User: The target is a DUF2442 domain-containing protein from Suipraeoptans intestinalis.

Target sequence: MYMVFHHAAKELRLLGEGVLEVDFVNGERRRYDMKVLIPKIPCMKRLIEEEDFFQKGVLSPAGWGIRWDDEVDTDIEEIYVNGVAI

Starting minibinder: SRRALRAFERLLRRLRGIQARATPGNVREAKRRVIEALEDLFRELGHPVIQLAIDYFRDLEGPGDEALYPSFAQSLKDFIRDVERIIARLQ

In silico complex, binder last:
């Protein structure tokens, strides 16, 4: 289990087609393609299939998650661990 | 750690109680209670990231109490979900 307090997001950029970038409080940055989650979490395909939905993503308080709506959200740790360092 | 897990479980119960009672008419009190719960967590665990959550709720403002409620309610809902995730990771 990851240390729960190692990573918090301070900025989120939504690039389109499921691709996003996160700047972390610790100075690190990640690029992540949300499409990689679709096989495990089918509702994530809404980020690609619904017009304008991806762009509704917002950081949660303290930057511990990203929410699109009540069904579609993700833990910021997914981005930190599995994203590409940039 | 078991101490962090218990602290977040207490926080979750407090946040759910605040969420259940929050209304447009009492939103400033509800916000104050969220901040108090987070300050208690900070005193117990001391982690700087907890201060980020405190700052978020302190900075959450509106032109009046009723105008603040929609953003407060959504923010609290998002935060409760984050706390649930943290608890799951600590188990």
């Amino acid at each position: 289990m990851y240390m729960v307090f190692h990573h918090a997001a301070k900025e989120l950029r939504l690039l389109g087609e499921g691709v996003l970038e996160v700047d972390f409080v610790n100075g690190e940055r990640r690029r992540y393609d949300m499409k990689v989650l679709i096989p495990k979490i089918p509702c994530m395909k809404r980020l690609i299939e619904e017009e304008d939905f991806f762009q509704k993503g917002v950081l949660s308080p303290a930057g511990w998650g990203i929410r699109w709506d009540d069904e579609v959200d993700t833990d910021i740790e997914e981005i930190y661990v599995n994203g590409v360092a940039i | 750690s078991r101490r962090a897990l218990r602290a977040f479980e207490r926080l979750l119960r407090r946040l759910r109680g605040i969420q259940a009672r929050a209304t447009p008419g009492n939103v400033r009190e509800a916000k104050r209670r969220v901040i108090e719960a987070l300050e208690d967590l900070f005193r117990e665990l001391g982690h700087p990231v907890i201060q980020l959550a405190i700052d978020y709720f302190r900075d959450l403002e509106g032109p009046g109490d009723e105008a603040l409620y929609p953003s407060f309610a959504q923010s609290l809902k998002d935060f409760i979900r984050d706390v649930e995730r943290i608890i799951a990771r600590l188990q």

All structures and effects of sequence changes here come from computational prediction, not measurement.

The first design swaps binder K to I at position 77 and R to G at position 89. Both sit in helix 4, where K77 forms a salt bridge with target D70, and R89 bridges to target D75 and lies against E77. What happens?

Reply: Predicted affinity falls sharply, so the starting design remains the reference. Neither new residue keeps a steady target contact. Losing two positive charges opposite acidic residues is the likely cause, though their shares cannot be separated.

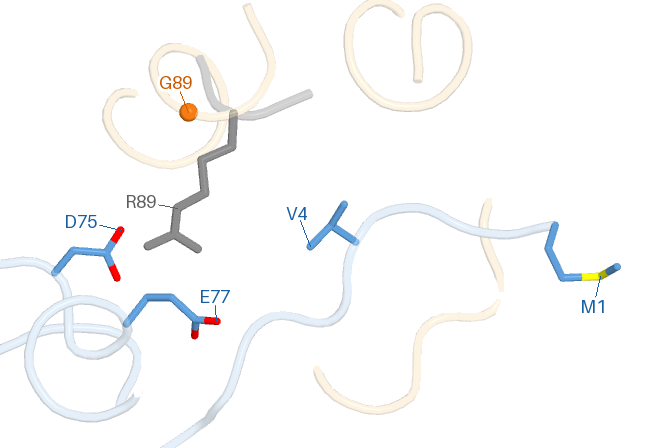
The swap of R to G at binder position 89 near target D75 and E77, with the old side chain gray, the new one orange and target residues blue. Only one of the repeated predictions is pictured each time, with dashes for its possible hydrogen bonds; the description keeps to bonds found in a majority of the models.

User: What about Y to V at position 56 and Q to N at position 74? Y56, in helix 3, rests on target P61, and Q74, in helix 4, on target R67.

Reply: Predicted binding is reduced, and the reference stands. V56 touches target P61 and A62, but the shorter N74 loses R67, and binder F57 and F79 leave P61. The smaller side chains may cover this surface less well.

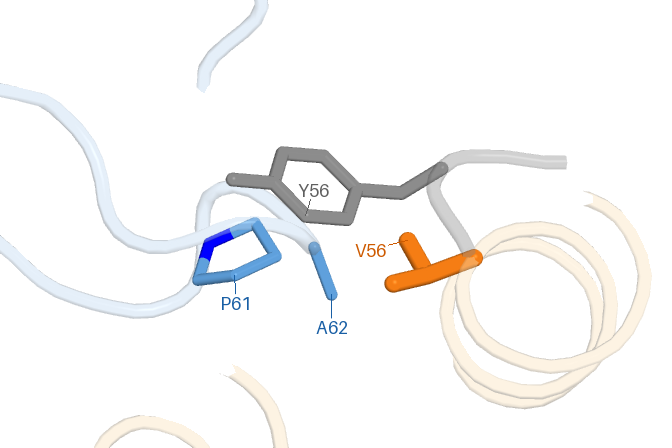
Y to V at binder position 56, with target P61 and A62.

User: Next are S to Y at position 75 and L to W at position 90, both in helix 4. Binder S75 grazes target P61, and L90 has no steady contact.

Reply: This design is inferior by the score and is dropped. Y75 settles on target P61 and W90 on target M3, V4 and F5, while binder F57 loses P61. The added contacts do not explain the decline.

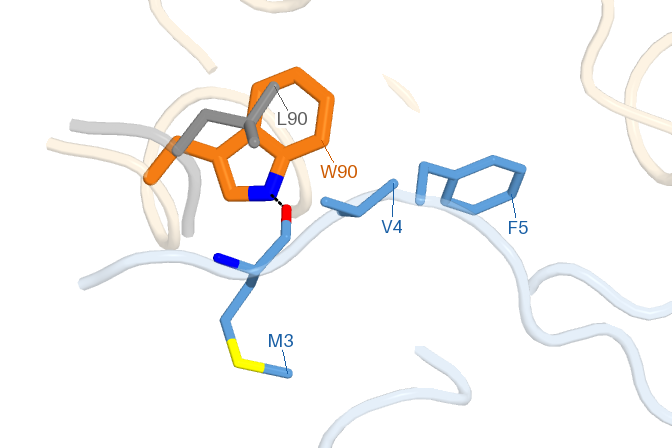
L to W at binder position 90, with target M3, V4 and F5, the old binder superimposed on the new pose.

User: And Y to I at position 56 with L to K at position 90? Binder Y56 lies on target P61, while L90 has no regular partner.

Reply: The pair is predicted to destabilize the complex greatly, so neither swap is kept. The binder cannot be placed reliably, leaving no contacts to interpret. Losing the aromatic ring against proline may contribute.

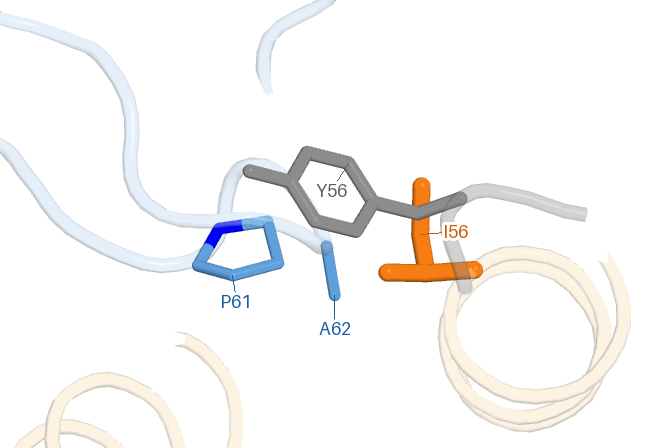
Y to I at binder position 56, with target P61 and A62.

User: How about R to Q at position 33 and R to K at position 89? Binder R33, in helix 2, makes no steady contact, and R89 meets target D75 and E77.

Reply: Predicted affinity rises, making this the reference. Q33 stays off the interface, while K89 keeps the D75 salt bridge and touches target V4. Binder H47 also gains target H6, and L90 gains V4. Lysine appears to supply the needed charge, but either swap could account for the gain.

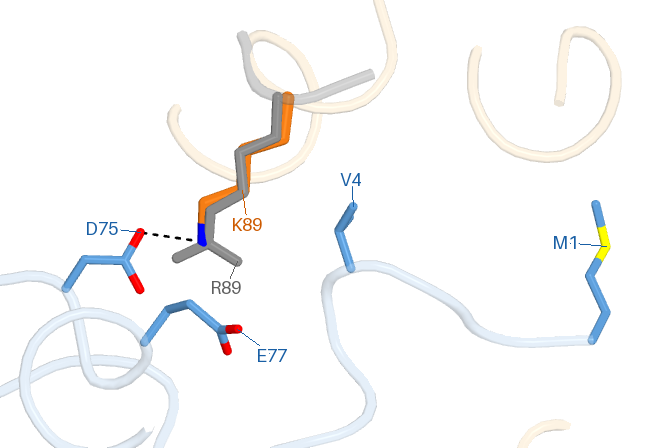
R to K at binder position 89, with target V4, D75 and E77.

User: What follows from Y to L at position 56 and Q to M at position 74, where the old residues touch target P61 and R67, respectively?

Reply: Predicted affinity drops steeply, and the reference holds. Both new residues keep those partners, but binder F79 loses target W64 and I86 loses target F5, among other shifts. Three aliphatic replacements for Y56 have now fared worse, suggesting that its flat ring suits proline, although each came with another swap.

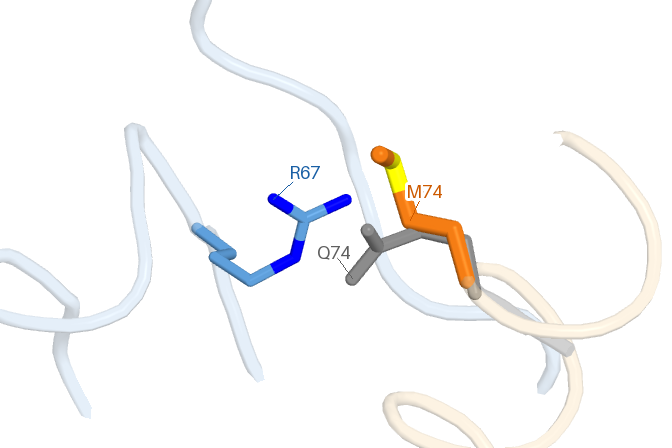
Q to M at binder position 74, with target R67.

User: Consider G to S at position 64 and D to S at position 82. Binder G64 is a loop residue without steady contacts. D82, in helix 4, hydrogen-bonds to target S60 and sits against target W64.

Reply: These swaps are predicted to stabilize the complex, and both enter the reference. Binder S64 stays clear of the target, and S82 keeps W64 but lacks the S60 bond. Binder V49 gains a backbone hydrogen bond to W64, and L52 reaches target V25. A small, neutral residue may suit the tryptophan's surroundings better than a carboxylate, though the loop swap could also matter.

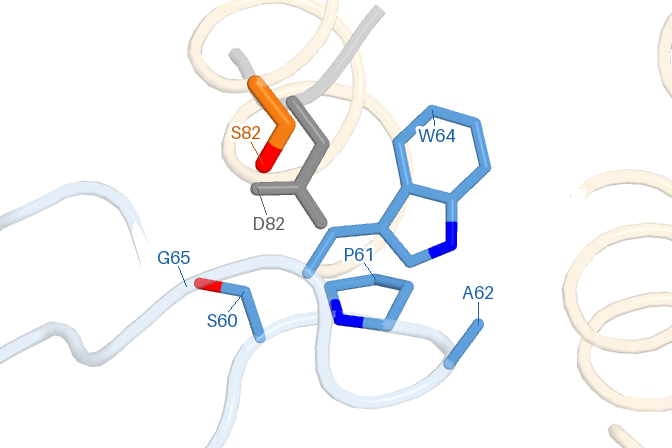
D to S at binder position 82, with target S60, P61 and W64.

User: Now take H to N at position 47 and P to E at position 48. Binder H47, in a loop, touches target V4 and F5 and hydrogen-bonds to the F5 backbone. P48, in helix 3, has no steady partner.

Reply: Predicted binding is essentially unchanged, so the reference stays. N47 keeps F5 and hydrogen-bonds to target H6, while E48 brushes target V25. Binder V49 loses its backbone bond to target W64, but S82 gains a bond to target S60. The gains and losses plausibly cancel.

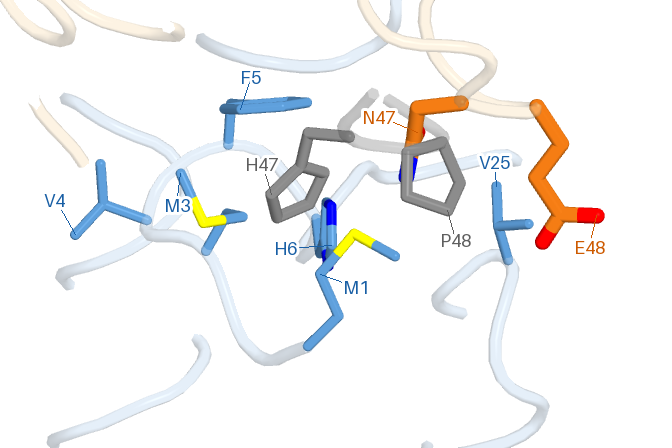
H to N at binder position 47 and P to E at position 48, with target V4, F5, H6 and V25.

User: What of G to A at position 46 and V to H at position 49? Binder G46 has no steady contact, while V49, in helix 3, both packs against and hydrogen-bonds to target W64.

Reply: Predicted affinity holds about level, and the swaps are not adopted. A46 skims target Y2. H49 touches target H7, A8 and W64 and bonds to the H6 backbone instead of W64. There seems to be room for a larger side chain, with no net benefit.

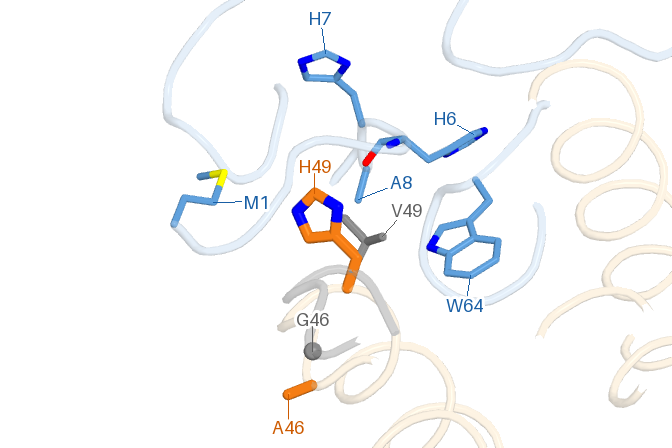
V to H at binder position 49 and G to A at position 46, with target H6, H7, A8 and W64.

User: Suppose we swap Q to E at position 74 and R to K at position 81. Binder Q74 touches target R67, and R81, in helix 4, forms a salt bridge with target D73.

Reply: The design is far inferior by the score and is set aside. E74 forms a salt bridge with R67, and K81 keeps D73 while bonding to the target D70 backbone. However, binder K77 now lies near the like-charged R67. That repulsion, or losing arginine's broad guanidinium group, may outweigh the new bonds.

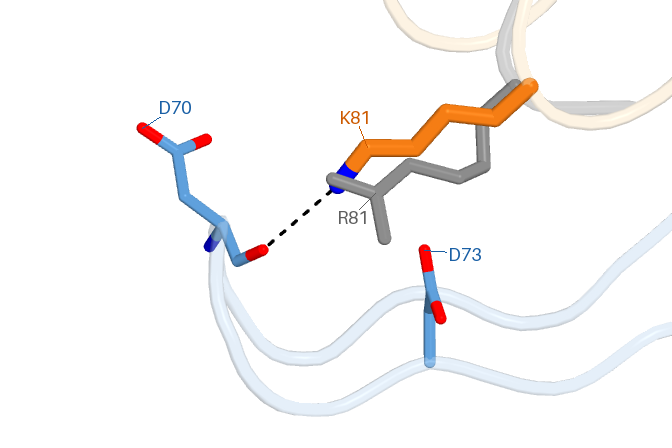
R to K at binder position 81, with target D70 and D73.

User: And H to L at position 47 with F to R at position 79? Binder H47 contacts target V4 and F5, and F79, in helix 4, lies against target P61 and W64.

Reply: Predicted binding is greatly reduced, leaving the reference in place. No dependable binding arrangement emerges. Putting a charge against two largely nonpolar rings is a plausible cause, but leucine also cannot make histidine's side-chain hydrogen bonds.

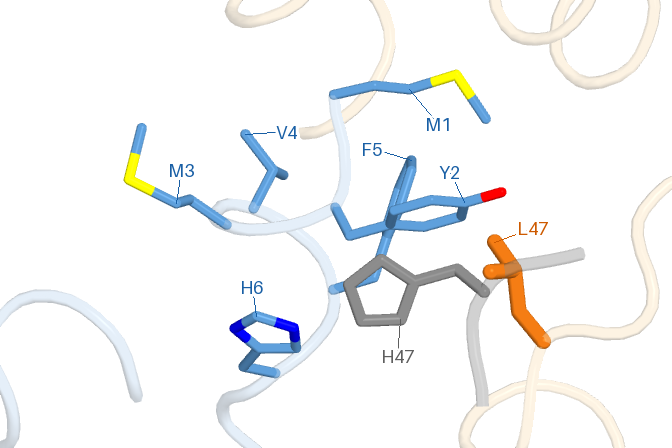
H to L at binder position 47, with target V4, F5 and H6.

User: How do L to K at position 52 and R to Q at position 81 fare? Binder L52, in helix 3, touches target V25, and R81 pairs with target D73.

Reply: Predicted affinity decreases markedly, and neither is retained. K52 lies on target V25 and A62, while Q81 only brushes target R67, D70 and D73. The design loses a salt bridge and puts a charge beside nonpolar residues, and either could be costly.

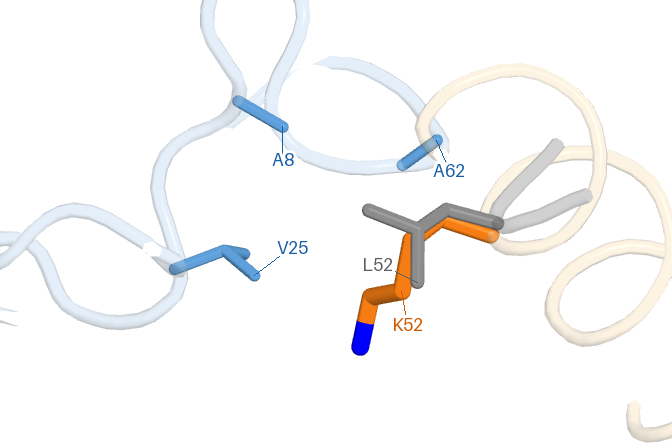
L to K at binder position 52, with target A8, V25 and A62.

User: What about L to F at position 45 with R to K at position 81? Binder L45, in helix 2, has no steady contact, and R81 bridges to target D73.

Reply: A large fall in predicted affinity leaves the reference as it is. F45 reaches target M1 and K81 still bridges to D73, but binder V49 loses its backbone bond to target W64. Charge alone may be insufficient at position 81, or the bulkier F45 may shift the fit.

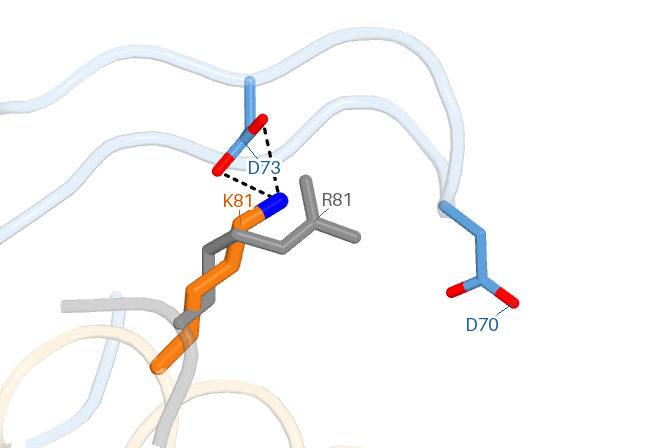
R to K at binder position 81, with target D70 and D73.

User: And F to Q at position 57, again with R to K at position 81? Binder F57, in helix 3, only grazes target P61, while R81 pairs with target D73.

Reply: This is predicted to destabilize the complex and is not carried forward. Q57 has no steady contact, K81 keeps D73, and binder D78 loses its packing on target R67. Lysine at 81 has fared worse with three different companion swaps, which points to a preference for arginine without isolating it.

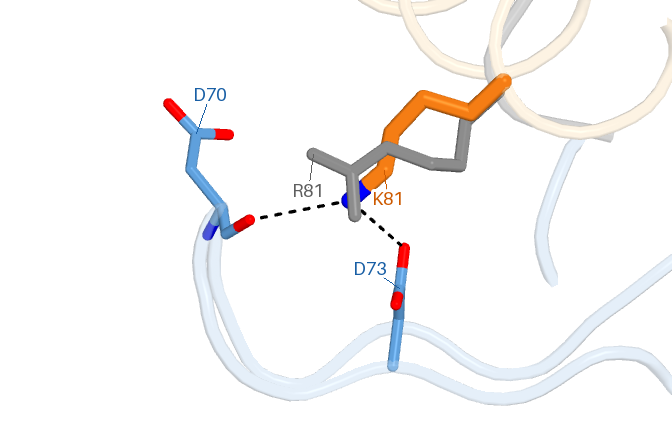
R to K at binder position 81, with target D70 and D73.

User: What happens with G to N at position 46 and K to Q at position 77? Binder G46 has no regular partner, and K77 forms a salt bridge with target D70.

Reply: Predicted affinity decreases, so the reference is kept. Neither new residue holds a target contact. As with isoleucine earlier, a neutral residue at 77 forfeits the salt bridge, which is the likeliest explanation.

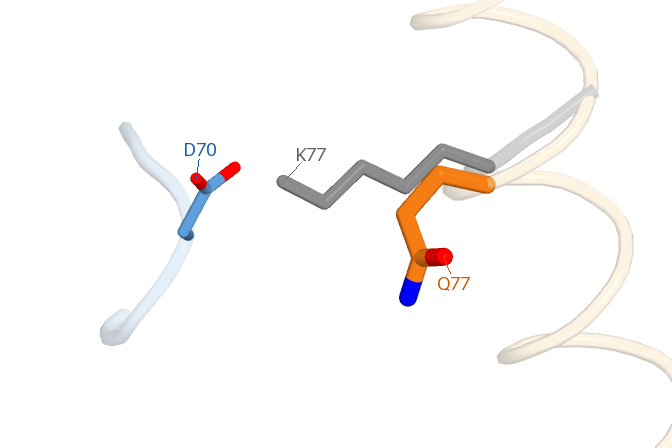
K to Q at binder position 77, with target D70.

User: How about R to E at position 13 and K to R at position 89? Binder R13, in helix 1, makes no steady contact, and K89 bridges to target D75.

Reply: Predicted binding is improved, and this becomes the reference. E13 stays off the interface, R89 keeps D75 and regains target E77, and binder A53 meets target W64. Opposite swaps at 89 have each accompanied a gain, so neither lysine nor arginine is clearly preferred. Both designs also remove an arginine away from the interface, which may contribute in ways the contacts do not show.

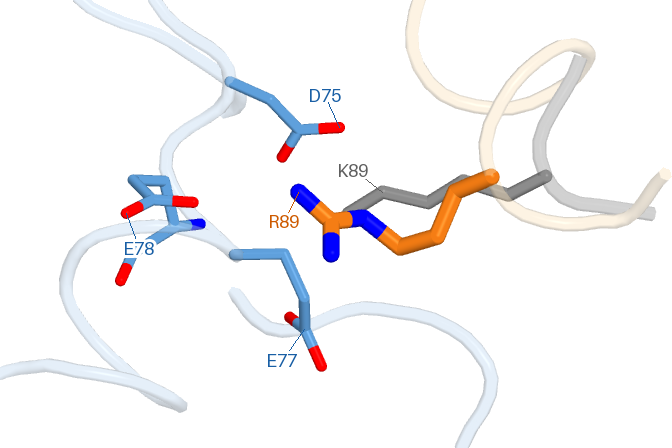
K to R at binder position 89, with target D75, E77 and E78.

User: Which design is best overall?

Reply: That last one, which is far superior to the start by the score and has a confidently predicted interface. It carries R to Q at position 33, G to S at position 64, D to S at position 82 and R to E at position 13, with arginine restored at 89.

Final sequence: SRRALRAFERLLERLRGIQARATPGNVREAKRQVIEALEDLFRELGHPVIQLAIDYFRDLEGPSDEALYPSFAQSLKDFIRSVERIIARLQ

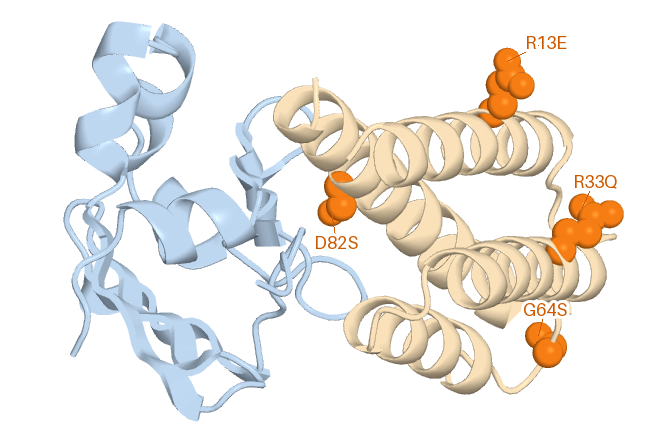
The final complex, with the target pale blue, the binder pale orange and the side chains that differ from the start as orange spheres.

User: What does this target want from a binder?

Reply: The predictions favor nonpolar cover for target F5, P61 and W64, supplied by binder F8, V49, A53, Y56, F79 and I86, with L52 against target V25. They favor aromatic rings at binder positions 56 and 79, and possibly a small, neutral residue at 82. Histidine or asparagine fits at 47, and histidine is tolerated at 49.

They also favor positive charges along helix 4 facing the target's aspartates: binder K77 for D70, R81 and R85 for D73, and arginine or lysine at 89 for D75. Binder Q74 and D78 meet target R67.

Since every swap came paired, the cautions are inferences: avoid neutralizing binder positions 77, 81 or 89, replacing R81 even with lysine, trading Y56 for an aliphatic residue, or placing charges at 52 or 79. Extra contacts alone, such as those from bulky residues at 45, 75 or 90, do not ensure better predicted binding.